# Designing a minibinder against a PapB/FocB family regulator

The target is a PapB/FocB family transcriptional regulator from Enterobacteriaceae, a protein that controls the expression of fimbriae.

Target sequence: MSLIPGKKCLRIFFEILIELSAIHSQKIINALRDYLVSGDTRKVSCERHGANISYFSIALGRLFRVSQLVSQLTPYYCEENFYP

The binding site is mostly helical. It includes the nonpolar target residues L10, F13, L36 and F64, along with Y35, R42, the polar pair S67 and Q68, and a stretch from T74 to E80. The binder is an 89-residue miniprotein that meets this surface with two helices, chiefly the first.

Starting design: SLSEEELRRELERMDREHLRDFRILSGFLYRTLSSLIRVVERQLARAGGARARRLRRRLRALQRIRRDFRAYVQAVERETERRIARYRQ

Predicted structure:
């Protein structure tokens, strides 16, 4: 069974969340992607890209908060029918 | 310089930490997909003709996406649990 479509869905979601979270450090973005999408550990992900582990943790928390807000916003966006 | 036992415990902690964070993100995505499906279902209940056909196609596509995503999440979870079980052996 191919898992490529499911992983692609997560990757797309991740990239949208990065954009919405206003995370600009490429080191942090690359470490977050390795961690959340590729399945590497925090240590490996941060060391590979020279990302500060404390800044990584702050960015991860921000990314989770934004993902929570996106999940909460979806019913309101669609219910209000922003495209008349 | 970690003993073998300390290294195994550290590896388990790291995998459990990753699994927790992975479940948080995948949980939000799953809920978002489920919300989109519910919206399309409500729209379809009120639609006819060409609009209903478009909505059915969208619904099937969203359901396929959610199914494939859940399968991926489950595969990641199973692999992580297998690794953790091996560390304990």
């Amino acid at each position: 069974m191919s898992l490529i479509p499911g992983k692609k869905c997560l990757r797309i979601f991740f990239e949208i969340l990065i954009e919405l979270s206003a995370i600009h450090s490429q080191k942090i973005i690359n470490a977050l992607r390795d961690y959340l999408v590729s399945g590497d550990t925090r240590k490996v992900s941060c060391e590979r890209h020279g990302a500060n582990i404390s800044y990584f943790s702050i960015a991860l928390g921000r990314l989770f908060r934004v993902s929570q807000l996106v999940s909460q916003l979806t019913p309101y966006y669609c219910e209000e029918n922003f495209y008349p | 310089s970690l003993s073998e036992e300390e290294l195994r415990r550290e590896l388990e902690r790291m995998d459990r930490e990753h699994l927790r964070d992975f479940r948080i993100l995948s949980g939000f995505l799953y809920r978002t997909l489920s919300s989109l499906i519910r919206v399309v279902e409500r729209q379809l209940a009120r639609a006819g003709g060409a609009r209903a056909r478009r909505l059915r196609r969208r619904l099937r596509a969203l359901q396929r996406i959610r199914r494939d995503f859940r399968a991926y999440v489950q595969a990641v979870e199973r692999e992580t649990e297998r690794r953790i079980a091996r560390y304990r052996q």

All structures and all reported gains, losses and neutral effects are computed estimates, not measurements. Each candidate carries one or more swaps in the binder and is compared with the incumbent, the best design so far.

## I24V/L36R

I24V/L36R is flagged for a large drop in predicted affinity. In the starting design, binder I24 rests against target F64, and binder L36 against target T74. Valine shortens one nonpolar side chain, and arginine puts a charge in place of the other. The candidate yields no reliable pose, and either swap could be responsible.

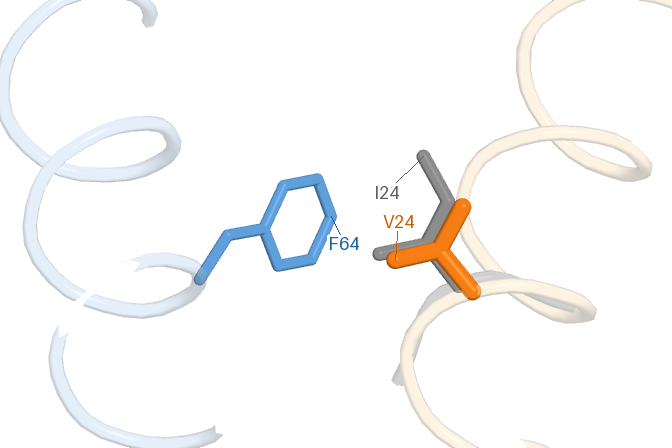
I24V beside target F64, laid onto the earlier design's pose, with the old side chain gray, the new one orange and target residues blue. Dashes in these pictures mark polar contacts in a single prediction; only those that persist from model to model count as bonds in the text.

## E17T/L25Q

The E17T/L25Q variant is predicted to bind far worse, and its placement on the target is uncertain. Binder E17 normally forms a salt bridge with target R42, while L25 sits among target L10, F13 and L36. The pair of swaps removes a complementary charge and brings a polar amide to an oily patch, so both are plausible causes.

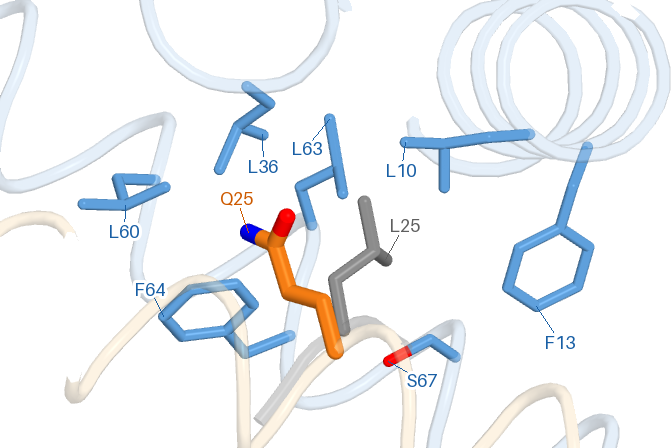
L25Q laid onto the earlier design's pose, near target L10, F13, L36 and F64.

## S35G/R46H

Introducing S35G/R46H increases predicted affinity. Binder S35 lies against target T74 and P75, which glycine only grazes, and neither arginine nor histidine at binder position 46 holds a steady contact. The contacts do not explain the gain, and neither swap can take sole credit. Both pass into the new incumbent.

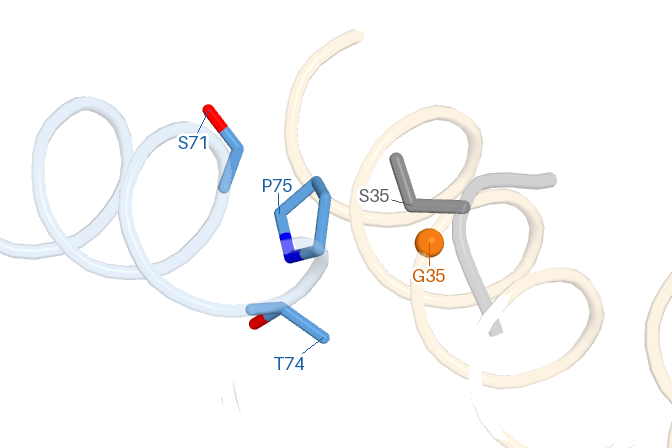
S35G with target S71, T74 and P75.

## F28H

F28H is likely an improvement. The binder's phenylalanine lies across target S67, Q68 and S71. Histidine stays against S67 and Q68 and adds hydrogen bonds to S67 and the Q68 backbone. Elsewhere, binder R51 gains a salt bridge with target E80. A ring that can hydrogen-bond probably suits this polar surface better than a hydrocarbon ring, and the swap is kept.

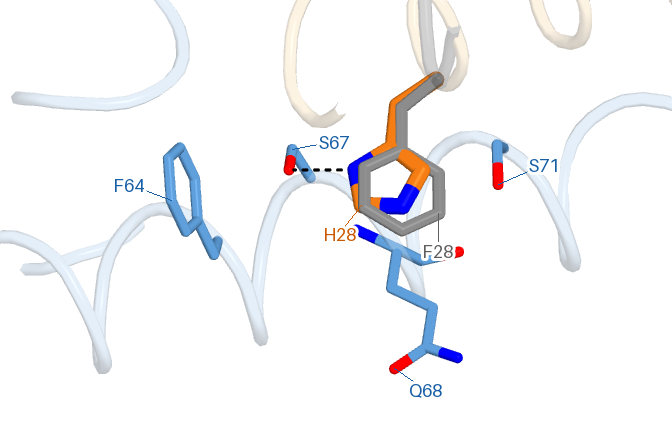
F28H with target F64, S67, Q68 and S71.

## L25V

Modelled binding under L25V is impaired. Binder L25 reaches target L10, F13 and L36, whereas valine reaches only F13. The shorter side chain apparently underfills the patch, so the incumbent keeps leucine.

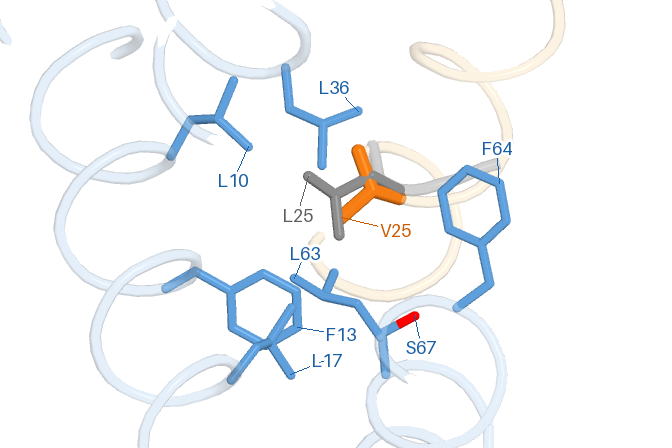
L25V among target L10, F13, L36 and their neighbors.

## L25Q

L25Q alone registers a steep fall in predicted affinity. Leucine's contacts with target L10, F13 and L36 give way to a model with no dependable pose. Glutamine is long enough, but burying its amide among nonpolar groups is probably costly. This swap could by itself account for the earlier E17T/L25Q result, and it is discarded.

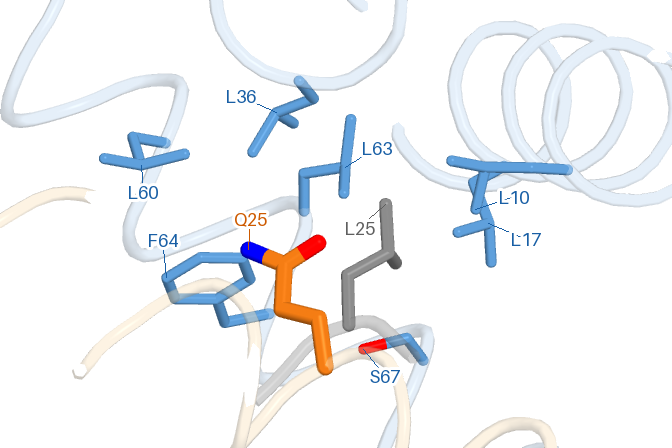
L25Q laid onto the earlier design's pose, near target L10, L17, L36 and F64.

## E17V/D21P

The E17V/D21P variant is expected to bind much more weakly. In the incumbent, both binder acids form salt bridges with target R42, and D21 also hydrogen-bonds to target Y35 and touches F64. The swaps remove both charges and place a proline inside the first helix, where it may distort the backbone. No trustworthy pose emerges to separate these effects, and neither swap is kept.

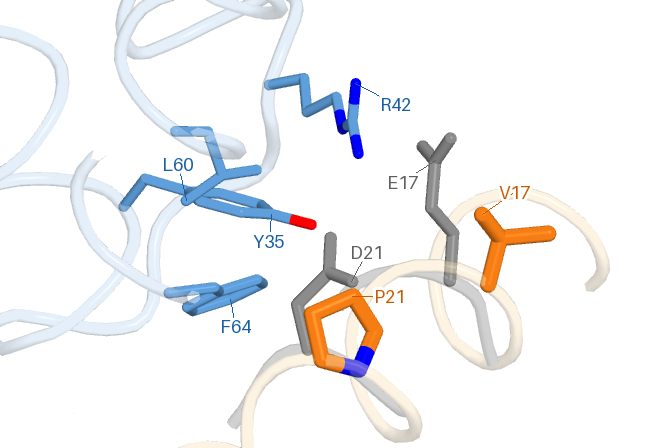
E17V and D21P laid onto the earlier design's pose, with target Y35, R42, L60 and F64.

## H18Y

Introducing H18Y leaves predicted affinity about the same. Binder H18 nestles against target Y35 and G39 and hydrogen-bonds to the Y35 backbone. Tyrosine keeps the packing without that bond, which suggests the bond is dispensable. Elsewhere, binder V39 gains target Y77, while binder F22 loses target L10. The incumbent stands.

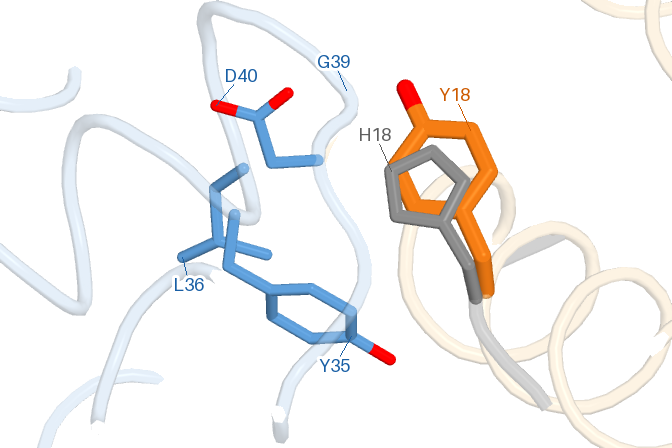
H18Y with target Y35, L36, G39 and D40.

## L25F

L25F is likely a wash. Phenylalanine retains the binder leucine's contacts with target L10, F13 and L36 and extends to F14, L17, L63, F64 and S67. Binder F22, however, loses target L10. The patch seems to accept a larger nonpolar group without rewarding it, and leucine stays.

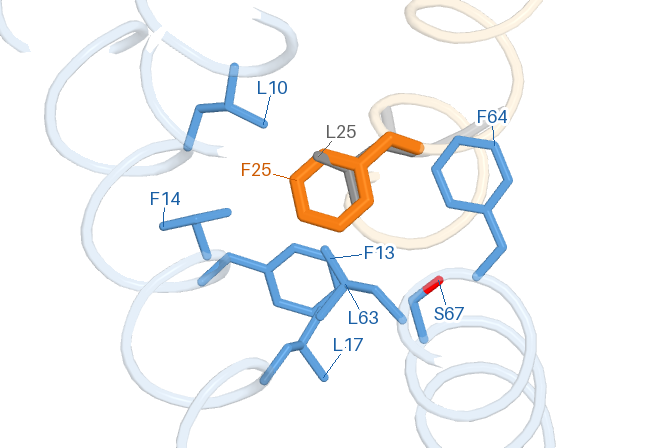
L25F among target L10, F13, F14, L17, L63, F64 and S67.

## H18N

Predicted binding under H18N is preserved. Like histidine, the binder's asparagine touches target Y35 and G39 and hydrogen-bonds to the Y35 backbone. It adds a bond to the target D40 backbone, and binder E17 gains a backbone hydrogen bond with Y35. These bring no clear advantage, perhaps because they only replace bonds to water. The incumbent is unchanged.

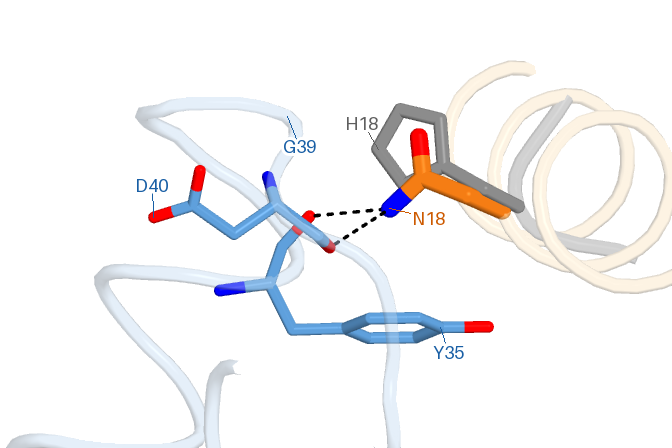
H18N with target Y35, G39 and D40.

## L29F

L29F is marked by a large loss of predicted affinity. Binder L29 contacts target C9, L10 and F13. Phenylalanine keeps C9 and F13 but loses L10, and the distant bridge from binder R51 to target E80 disappears. The ring may be too bulky for the space between the helices, and it is not adopted.

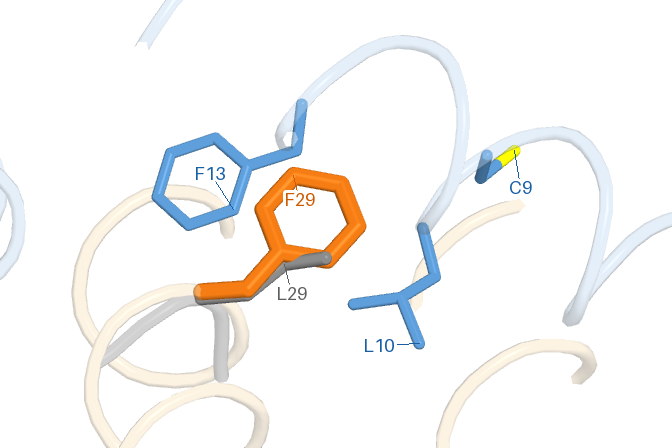
L29F with target C9, L10 and F13.

## I24Y

The I24Y variant is predicted to bind worse. Tyrosine, like the binder's isoleucine, leans on target F64, but contacts shift farther along. Binder H28 gains target S71, and binder V39 trades target P75 for C78. Binder R42 loses its hydrogen bond to the P75 backbone, and binder R51 its bridge to target E80. The larger ring may nudge the helix out of position, so isoleucine remains.

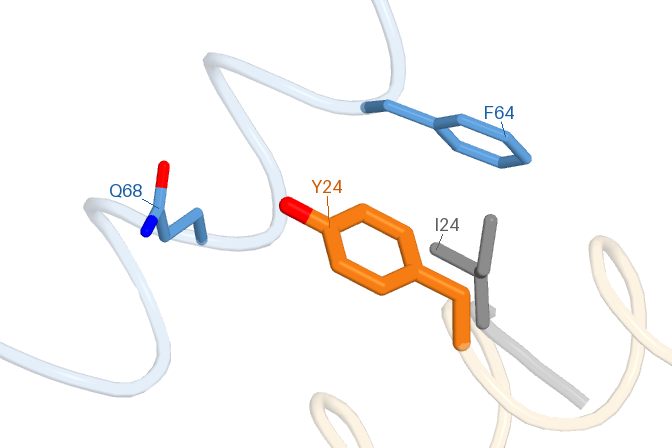
I24Y with target F64 and Q68.

## E17D/L36M

Introducing E17D/L36M leaves computed affinity essentially unchanged. The shorter acid at binder position 17 loses the salt bridge to target R42 and just brushes Y35. Methionine replaces leucine's firm contact on target T74 with glancing ones on T74 and C78, while binder V39 gains C78. The E17 bridge thus appears nonessential in this combination, although neither swap is carried forward.

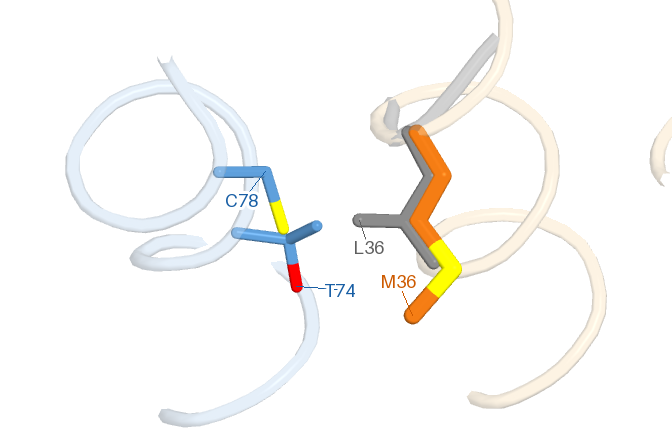
L36M with target T74 and C78.

## H18D

H18D is likely a major setback. Aspartate still touches and hydrogen-bonds to target Y35, but lacks histidine's contact with G39. Binder M14, E17 and F22 also lose their packing against target T41, R42 and L10, respectively. Since the similarly sized asparagine is tolerated, the negative charge is the probable cause, perhaps through its nearness to target D40. Histidine is retained.

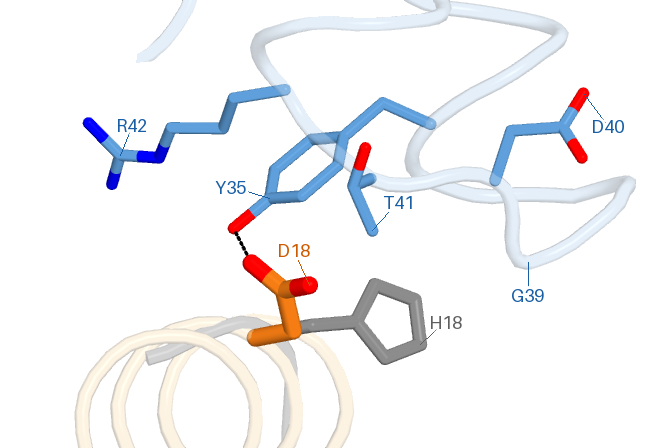
H18D with target Y35, G39, D40, T41 and R42.

## L29I

Predicted binding under L29I is improved. Isoleucine touches only target F13, where leucine also reaches C9 and L10, but its neighbors rearrange. Binder T32 and L33 gain F13 and binder F69 gains C9, while binder F22 loses L10 and L25 loses F13. The branched side chain may let the helices settle together more favorably than leucine or phenylalanine allows. This candidate becomes the incumbent.

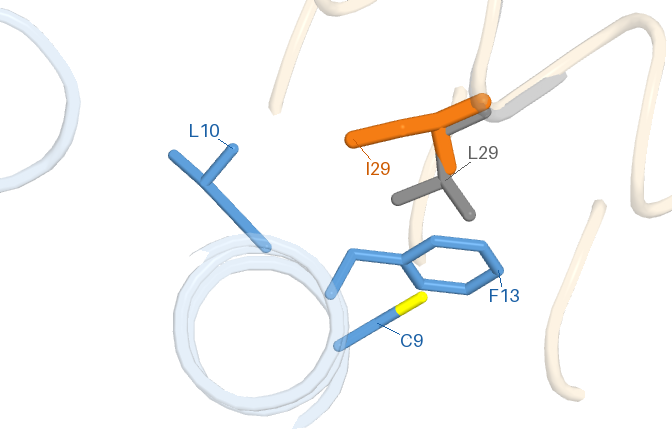
L29I with target C9, L10 and F13.

## H18F/Q43A

H18F/Q43A registers no clear change in predicted affinity. Phenylalanine keeps histidine's packing against target Y35 and G39 without the backbone hydrogen bond, much as tyrosine does. Binder Q43 skims target C78 and E79, whereas alanine sits against E79, and binder L36 gains target Y77. The incumbent holds.

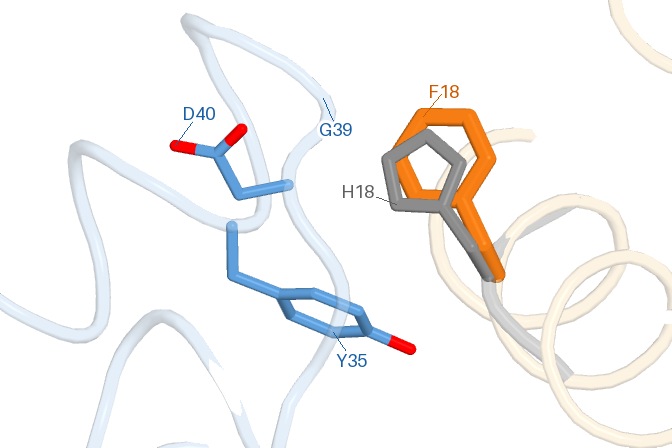
H18F with target Y35, G39 and D40.

## The final design

The best design carries F28H/L29I/S35G/R46H. It is predicted to bind far better than the starting design, and its interface is modelled with confidence.

Final design: SLSEEELRRELERMDREHLRDFRILSGHIYRTLSGLIRVVERQLAHAGGARARRLRRRLRALQRIRRDFRAYVQAVERETERRIARYRQ

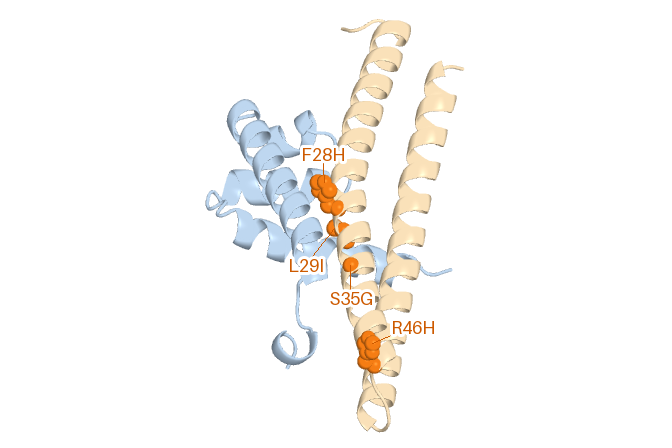
The final complex, with the target pale blue, the binder pale orange and the side chains that differ from the start as orange spheres.

## What this target wants from a binder

The predictions favor a nonpolar core fitted by shape. Binder position 25 needs leucine or phenylalanine, with valine too small and glutamine too polar. Position 29 does best with isoleucine, which joins binder T32 and L33 around target F13, and position 24 prefers isoleucine to tyrosine against target F64. The second helix covers the target's N-terminal region through binder I65, D68, F69, Y72 and A75, none of them varied here.

On the polar surfaces, the predictions favor histidine at binder position 28 for hydrogen bonding to target S67 and Q68. Position 18 accepts several neutral side chains against target Y35 and G39. Binder D21 and E17 pair with target R42, though the E17 bridge appears expendable. G35 and H46 are supported only as a pair.

The swaps predicted to be most harmful on their own are L25Q, L29F and H18D. The combinations I24V/L36R and E17V/D21P are also best avoided. Extra contacts alone are a poor guide: F25 touches more of the target for no predicted gain, while I29 touches less and improves predicted binding.